The target was the molecular chaperone Skp from Bacteroidota. Its binding site combined a helical surface with the loop at the C-terminus, and the binder was a 117-residue nanobody. All structures and binding outcomes were computed predictions, not measurements.

Target sequence: MKKFFLVFLLSLILNAFSYSQKFAFVDTDYILNNVPTYESAKEQLEQVSKKWQKEIEDKYKEIETMYKKYQTEKHLFSEEMRIQRENEIVNSEKEVKKLQKKYFGKDGDLFKKRQDLIKPIQDEIYKYIEEIASEGDFAIIFDTATSAGSILYTNPKHDKSDEILQKMGYK

Starting nanobody: QVQLQESGGGLVQAGGSLRLSCAASGSIERFRSMGWYRQAPGKQRELVAVIGVGRTYYADSVKGRFTISRDNAKNTVYLQMDSLRPEDTAVYYCNALDRDDPKKKYWGQGTQVTVSS

Residues were numbered sequentially along each chain, not by an antibody scheme. Every replacement was made in the binder, on the current lead, which was initially the starting nanobody.

The first variant was R32T+R99Y. In CDR1, R32 had hydrogen-bonded to target N33 and N34, while the backbone of R99 in CDR3 had bonded to target K171. The predicted hold on the target became looser. No reliable pose emerged, and neither replacement could be blamed alone.

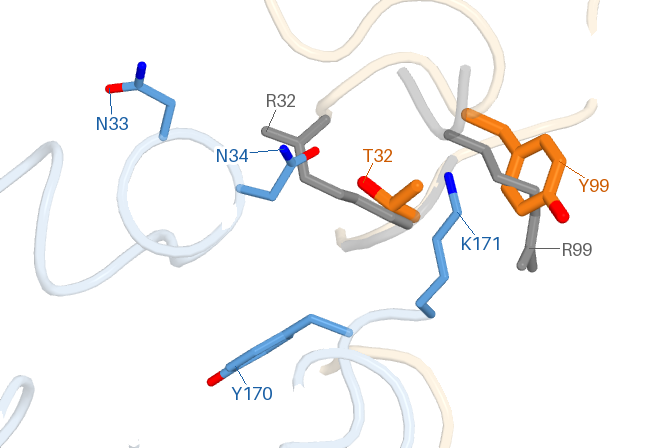
R32T+R99Y laid onto the earlier pose, with old side chains gray, new ones orange and target N33, N34, Y170 and K171 blue. Dashes in these pictures mark polar contacts in a single prediction; the description keeps to bonds found in a majority of the models.

G54V+R99M altered a CDR2 glycine that grazed target G169, together with the arginine bonded to target K171. This sequence was predicted to bind more loosely. Its placement was uncertain, leaving the effects of the two hydrophobic side chains unresolved.

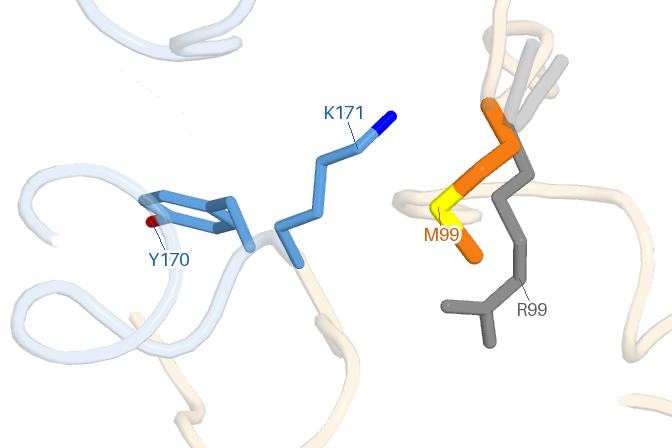
R99M beside target Y170 and K171.

K105N replaced a CDR3 lysine that formed a salt bridge with target E39. Modelled binding was weaker. No dependable pose was available, but neutral asparagine cannot form a salt bridge, suggesting that the positive charge helped in this background.

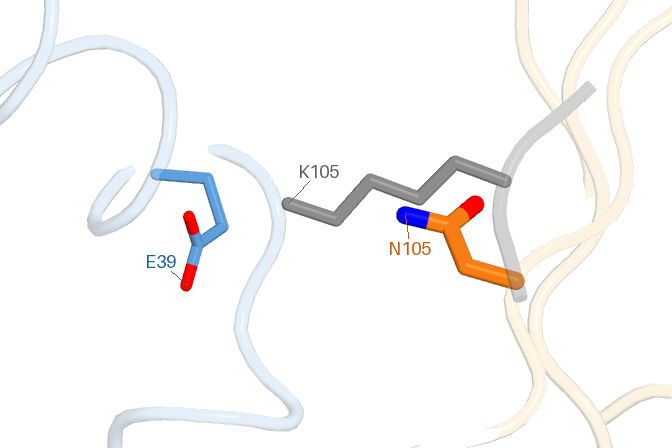
K105N beside target E39.

G52P placed proline where a CDR2 glycine lightly touched target G169 and Y170. The outcome was a predicted loss of binding. The complex was poorly defined; proline's ring may have crowded the target or restricted the loop's backbone.

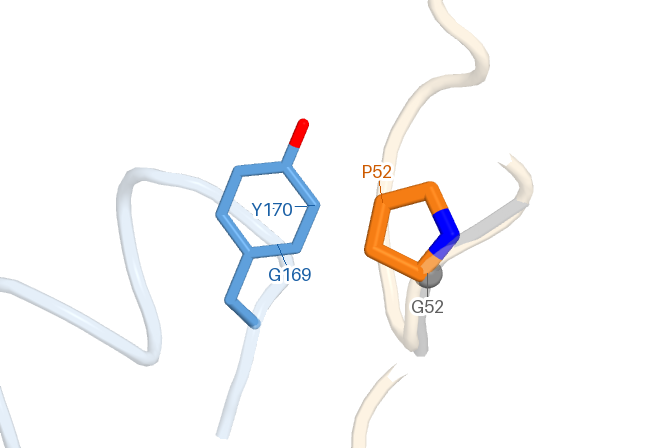
G52P laid onto the earlier pose, with target G169 and Y170.

D100Y+K105Y put tyrosines in place of a CDR3 aspartate that brushed target K171 and the lysine paired with target E39. The computed hold loosened, with no clear binding geometry. Both replacements removed a charge opposite to that of a target neighbour, and either might have mattered.

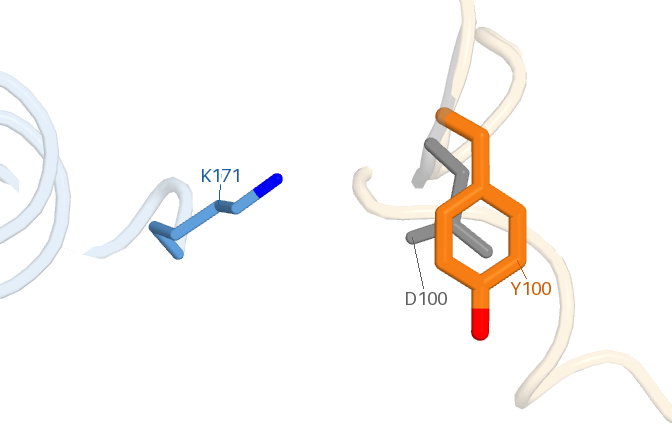
D100Y in the variant laid onto the earlier pose, with target K171.

L97V shortened a CDR3 side chain that rested against target P36. The variant was expected to bind more loosely. Its contacts could not be assigned, but valine plausibly lacked the reach to cover the proline ring.

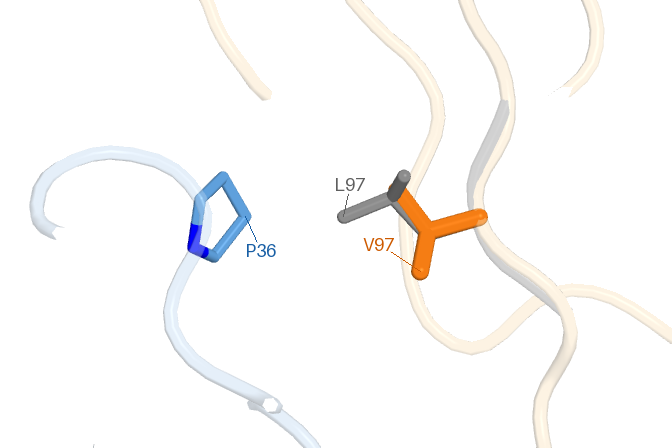
L97V laid onto the earlier pose, with target P36.

D100W changed only the aspartate at the fringe of target K171. Predicted binding was weaker, and the pose was unresolved. So slight a contact explained little, although lost charge attraction or the bulk of tryptophan could have contributed.

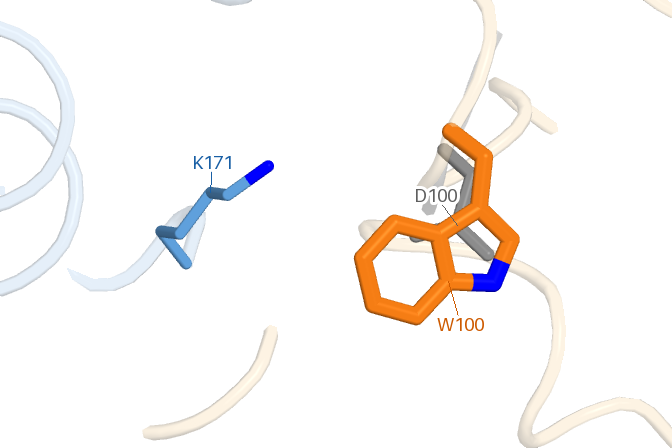
D100W beside target K171.

Y57R+D100G replaced the CDR2 tyrosine lying against target T37 and the same aspartate near target K171. The result was a computed loss of binding, without a trustworthy pose. Arginine may have suited that surface poorly, or glycine may have made CDR3 too flexible. The starting nanobody remained the current lead.

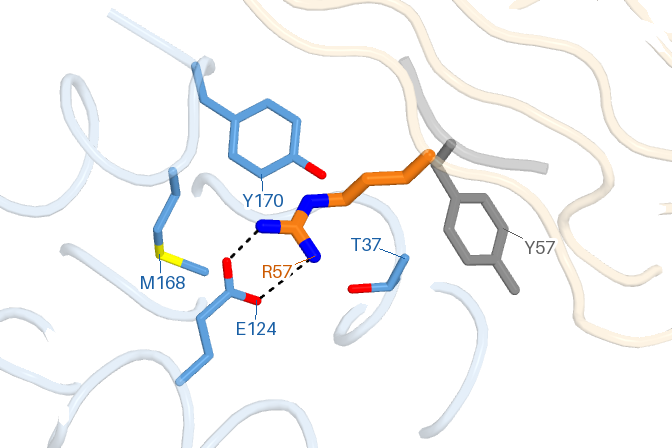
Y57R with target T37, E124, M168 and Y170.

G54N added a small polar side chain to the glycine that grazed target G169. The predicted hold became tighter, and this variant became the current lead. N54 formed a backbone-to-backbone hydrogen bond with target G169. Because that bond did not involve the side chain, asparagine probably helped by favoring a loop shape that aligned the two main chains.

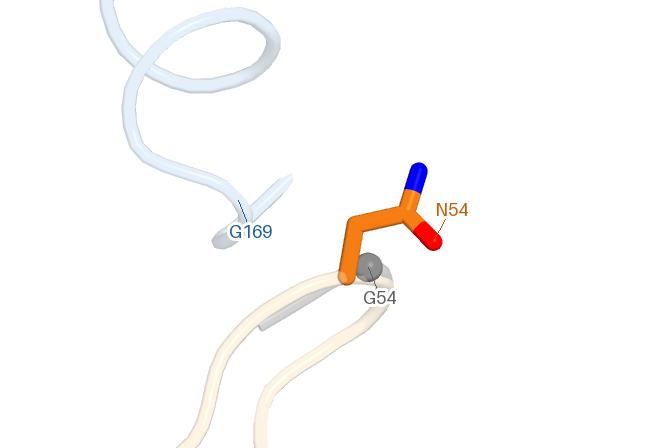
G54N beside target G169.

R55I replaced a CDR2 arginine that formed a salt bridge with target E124, hydrogen-bonded to the backbone of target M168 and lay against target G169 and Y170. This sequence was predicted to bind far more loosely and could not be placed reliably. Isoleucine's side chain offered neither charge nor hydrogen bonding, so an anchor between helix and terminal loop was probably lost.

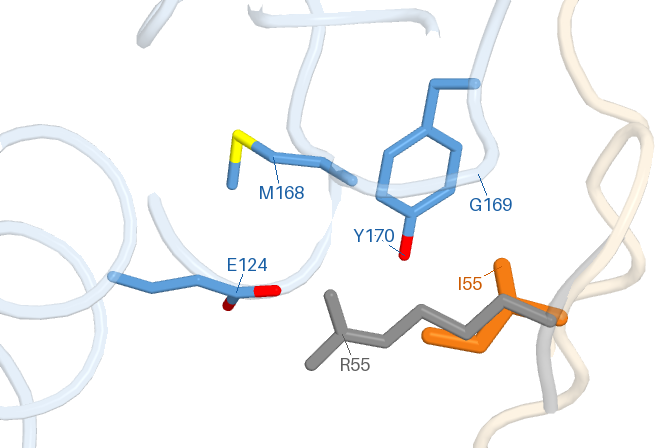
R55I with target E124, M168, G169 and Y170.

V50Y enlarged the CDR2 residue seated against target P36. Modelled binding was much weaker. No credible pose was obtained, but a tyrosine ring probably could not fit the space that suited valine.

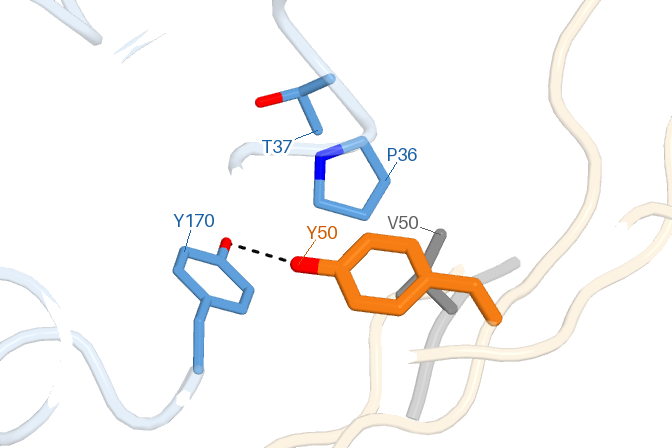
V50Y with target P36, T37 and Y170.

S33G+Y57P changed a CDR1 serine that by then only skimmed target P36 and Y170, and the tyrosine against target T37. The outcome was a large predicted loss of binding. The new contacts were uncertain. Proline might have distorted CDR2, although its effect could not be separated from that of the glycine.

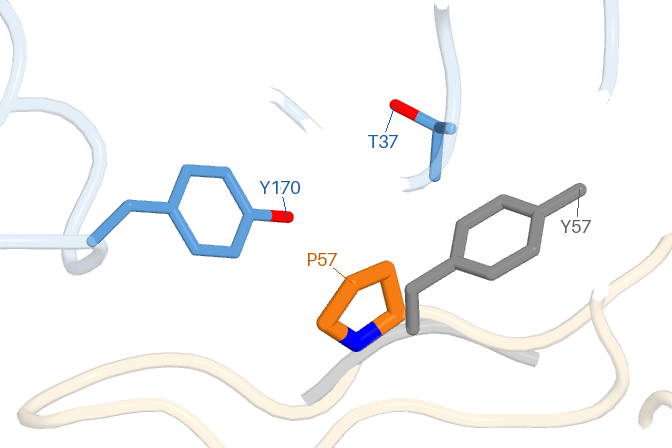
Y57P beside target T37 and Y170.

S33M+G52H enlarged two residues at the edge of target Y170, the serine also near target P36 and the glycine near target G169. The computed hold was looser, and no settled pose resulted. Crowding by either larger side chain was a plausible cause. The current lead still carried G54N alone.

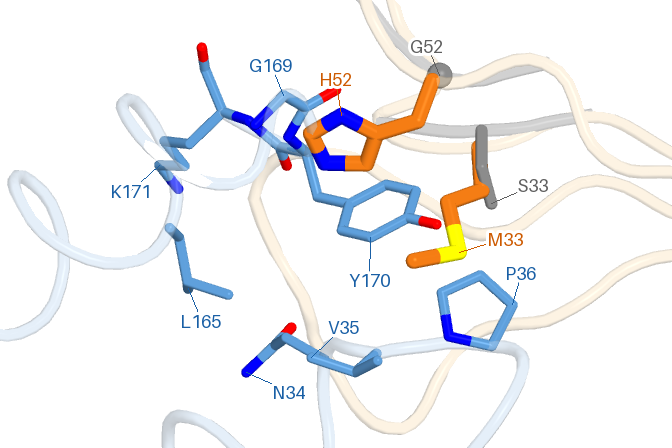
S33M+G52H laid onto the earlier pose, with target N34, V35, P36, L165, G169, Y170 and K171.

G52A+Y57E added a methyl group to the glycine near target G169 and Y170, and exchanged the tyrosine on target T37 for glutamate. This sequence was predicted to bind more tightly and became the current lead. A52 packed against target Y170, while E57 kept the contact with target T37. Target Y170 also gained packing from binder V53 and a hydrogen bond from binder R55, although binder R99 lost its bond to target K171. Alanine may have filled a small gap, and glutamate may have steadied the nearby binder R55, but neither was tested alone.

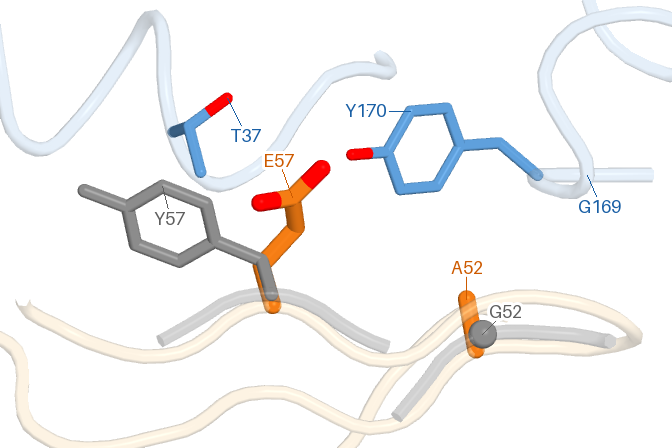
G52A+Y57E with target T37, G169 and Y170.

R55I was then made in this background, where the arginine hydrogen-bonded to target Y170 in addition to its earlier contacts, including the salt bridge to target E124. Predicted binding was again much weaker, with no reliable pose. The neighbouring replacements evidently could not compensate for the arginine.

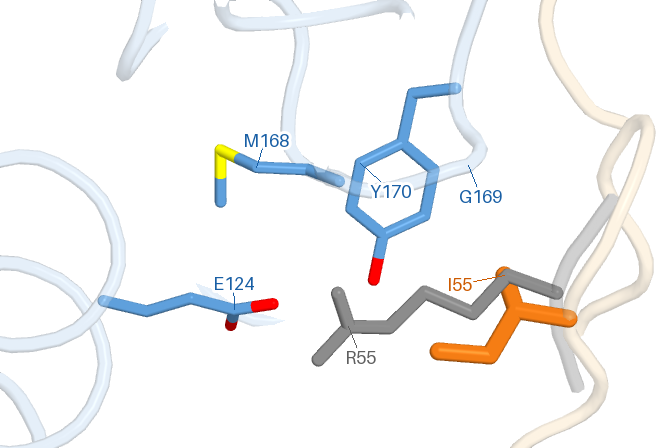
R55I with target E124, M168, G169 and Y170.

R32S+R99D replaced two arginines. R32 had bonded to the backbone of target N33 and rested on target N34, which R99 only brushed. The outcome was a predicted gain in binding, and both replacements were kept. S32 hydrogen-bonded to target N34, while D99 made a backbone hydrogen bond and a salt bridge with target K171. Binder P102 settled against target Y30 and N34, whereas binder V53 lost its packing with target Y170 and binder K105 its salt bridge to target E39. Charge pairing with the terminal lysine, unavailable to tyrosine or methionine at position 99, was a plausible benefit, though the smaller serine may also have made room for CDR3.

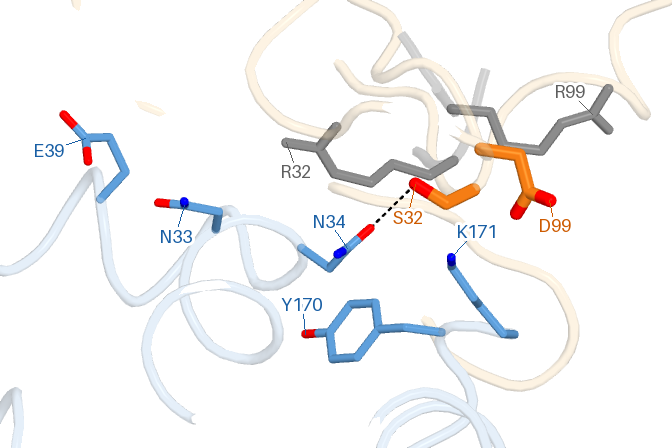
R32S+R99D with target N33, N34, E39, Y170 and K171.

The best design overall thus carried R32S+G52A+G54N+Y57E+R99D. It was predicted to bind far better than the starting nanobody, although its interface was modelled with only moderate confidence.

Final sequence: QVQLQESGGGLVQAGGSLRLSCAASGSIERFSSMGWYRQAPGKQRELVAVIAVNRTEYADSVKGRFTISRDNAKNTVYLQMDSLRPEDTAVYYCNALDDDDPKKKYWGQGTQVTVSS

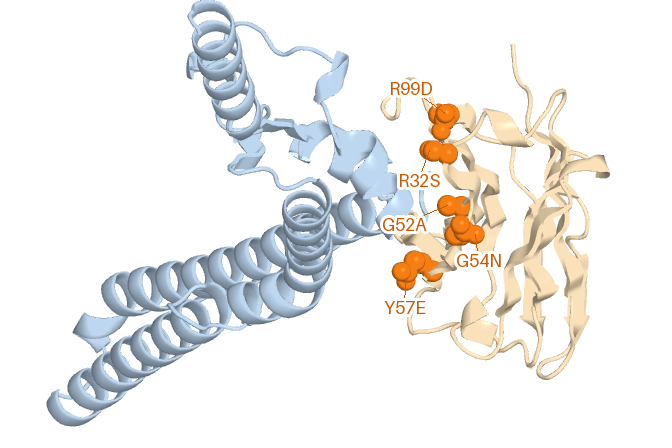
The final complex, with the target pale blue, the binder pale orange and side chains differing from the start as orange spheres.

Taken together, the predictions favored a binder whose CDR2 gripped the target's C-terminal loop. Binder R55 linked target E124 to M168 and Y170, while the backbones of binder V53 and N54 bonded to target G169. On the helical surface, they favored aliphatic side chains of matched size, with binder V50 and L97 against target P36. Framework L47 and Q44 also touched this surface but were never varied.

Around that core, paired replacements supported alanine at binder position 52 against target Y170, glutamate at 57, serine at 32 beside target N34, and aspartate at 99 opposite target K171. The predictions argued most strongly against isoleucine at binder position 55, tyrosine at 50 and S33G+Y57P. They also disfavored proline at 52, shortening L97, and the tested variants that removed the charge of D100 or K105, even though neither residue formed a salt bridge with the target in the final model.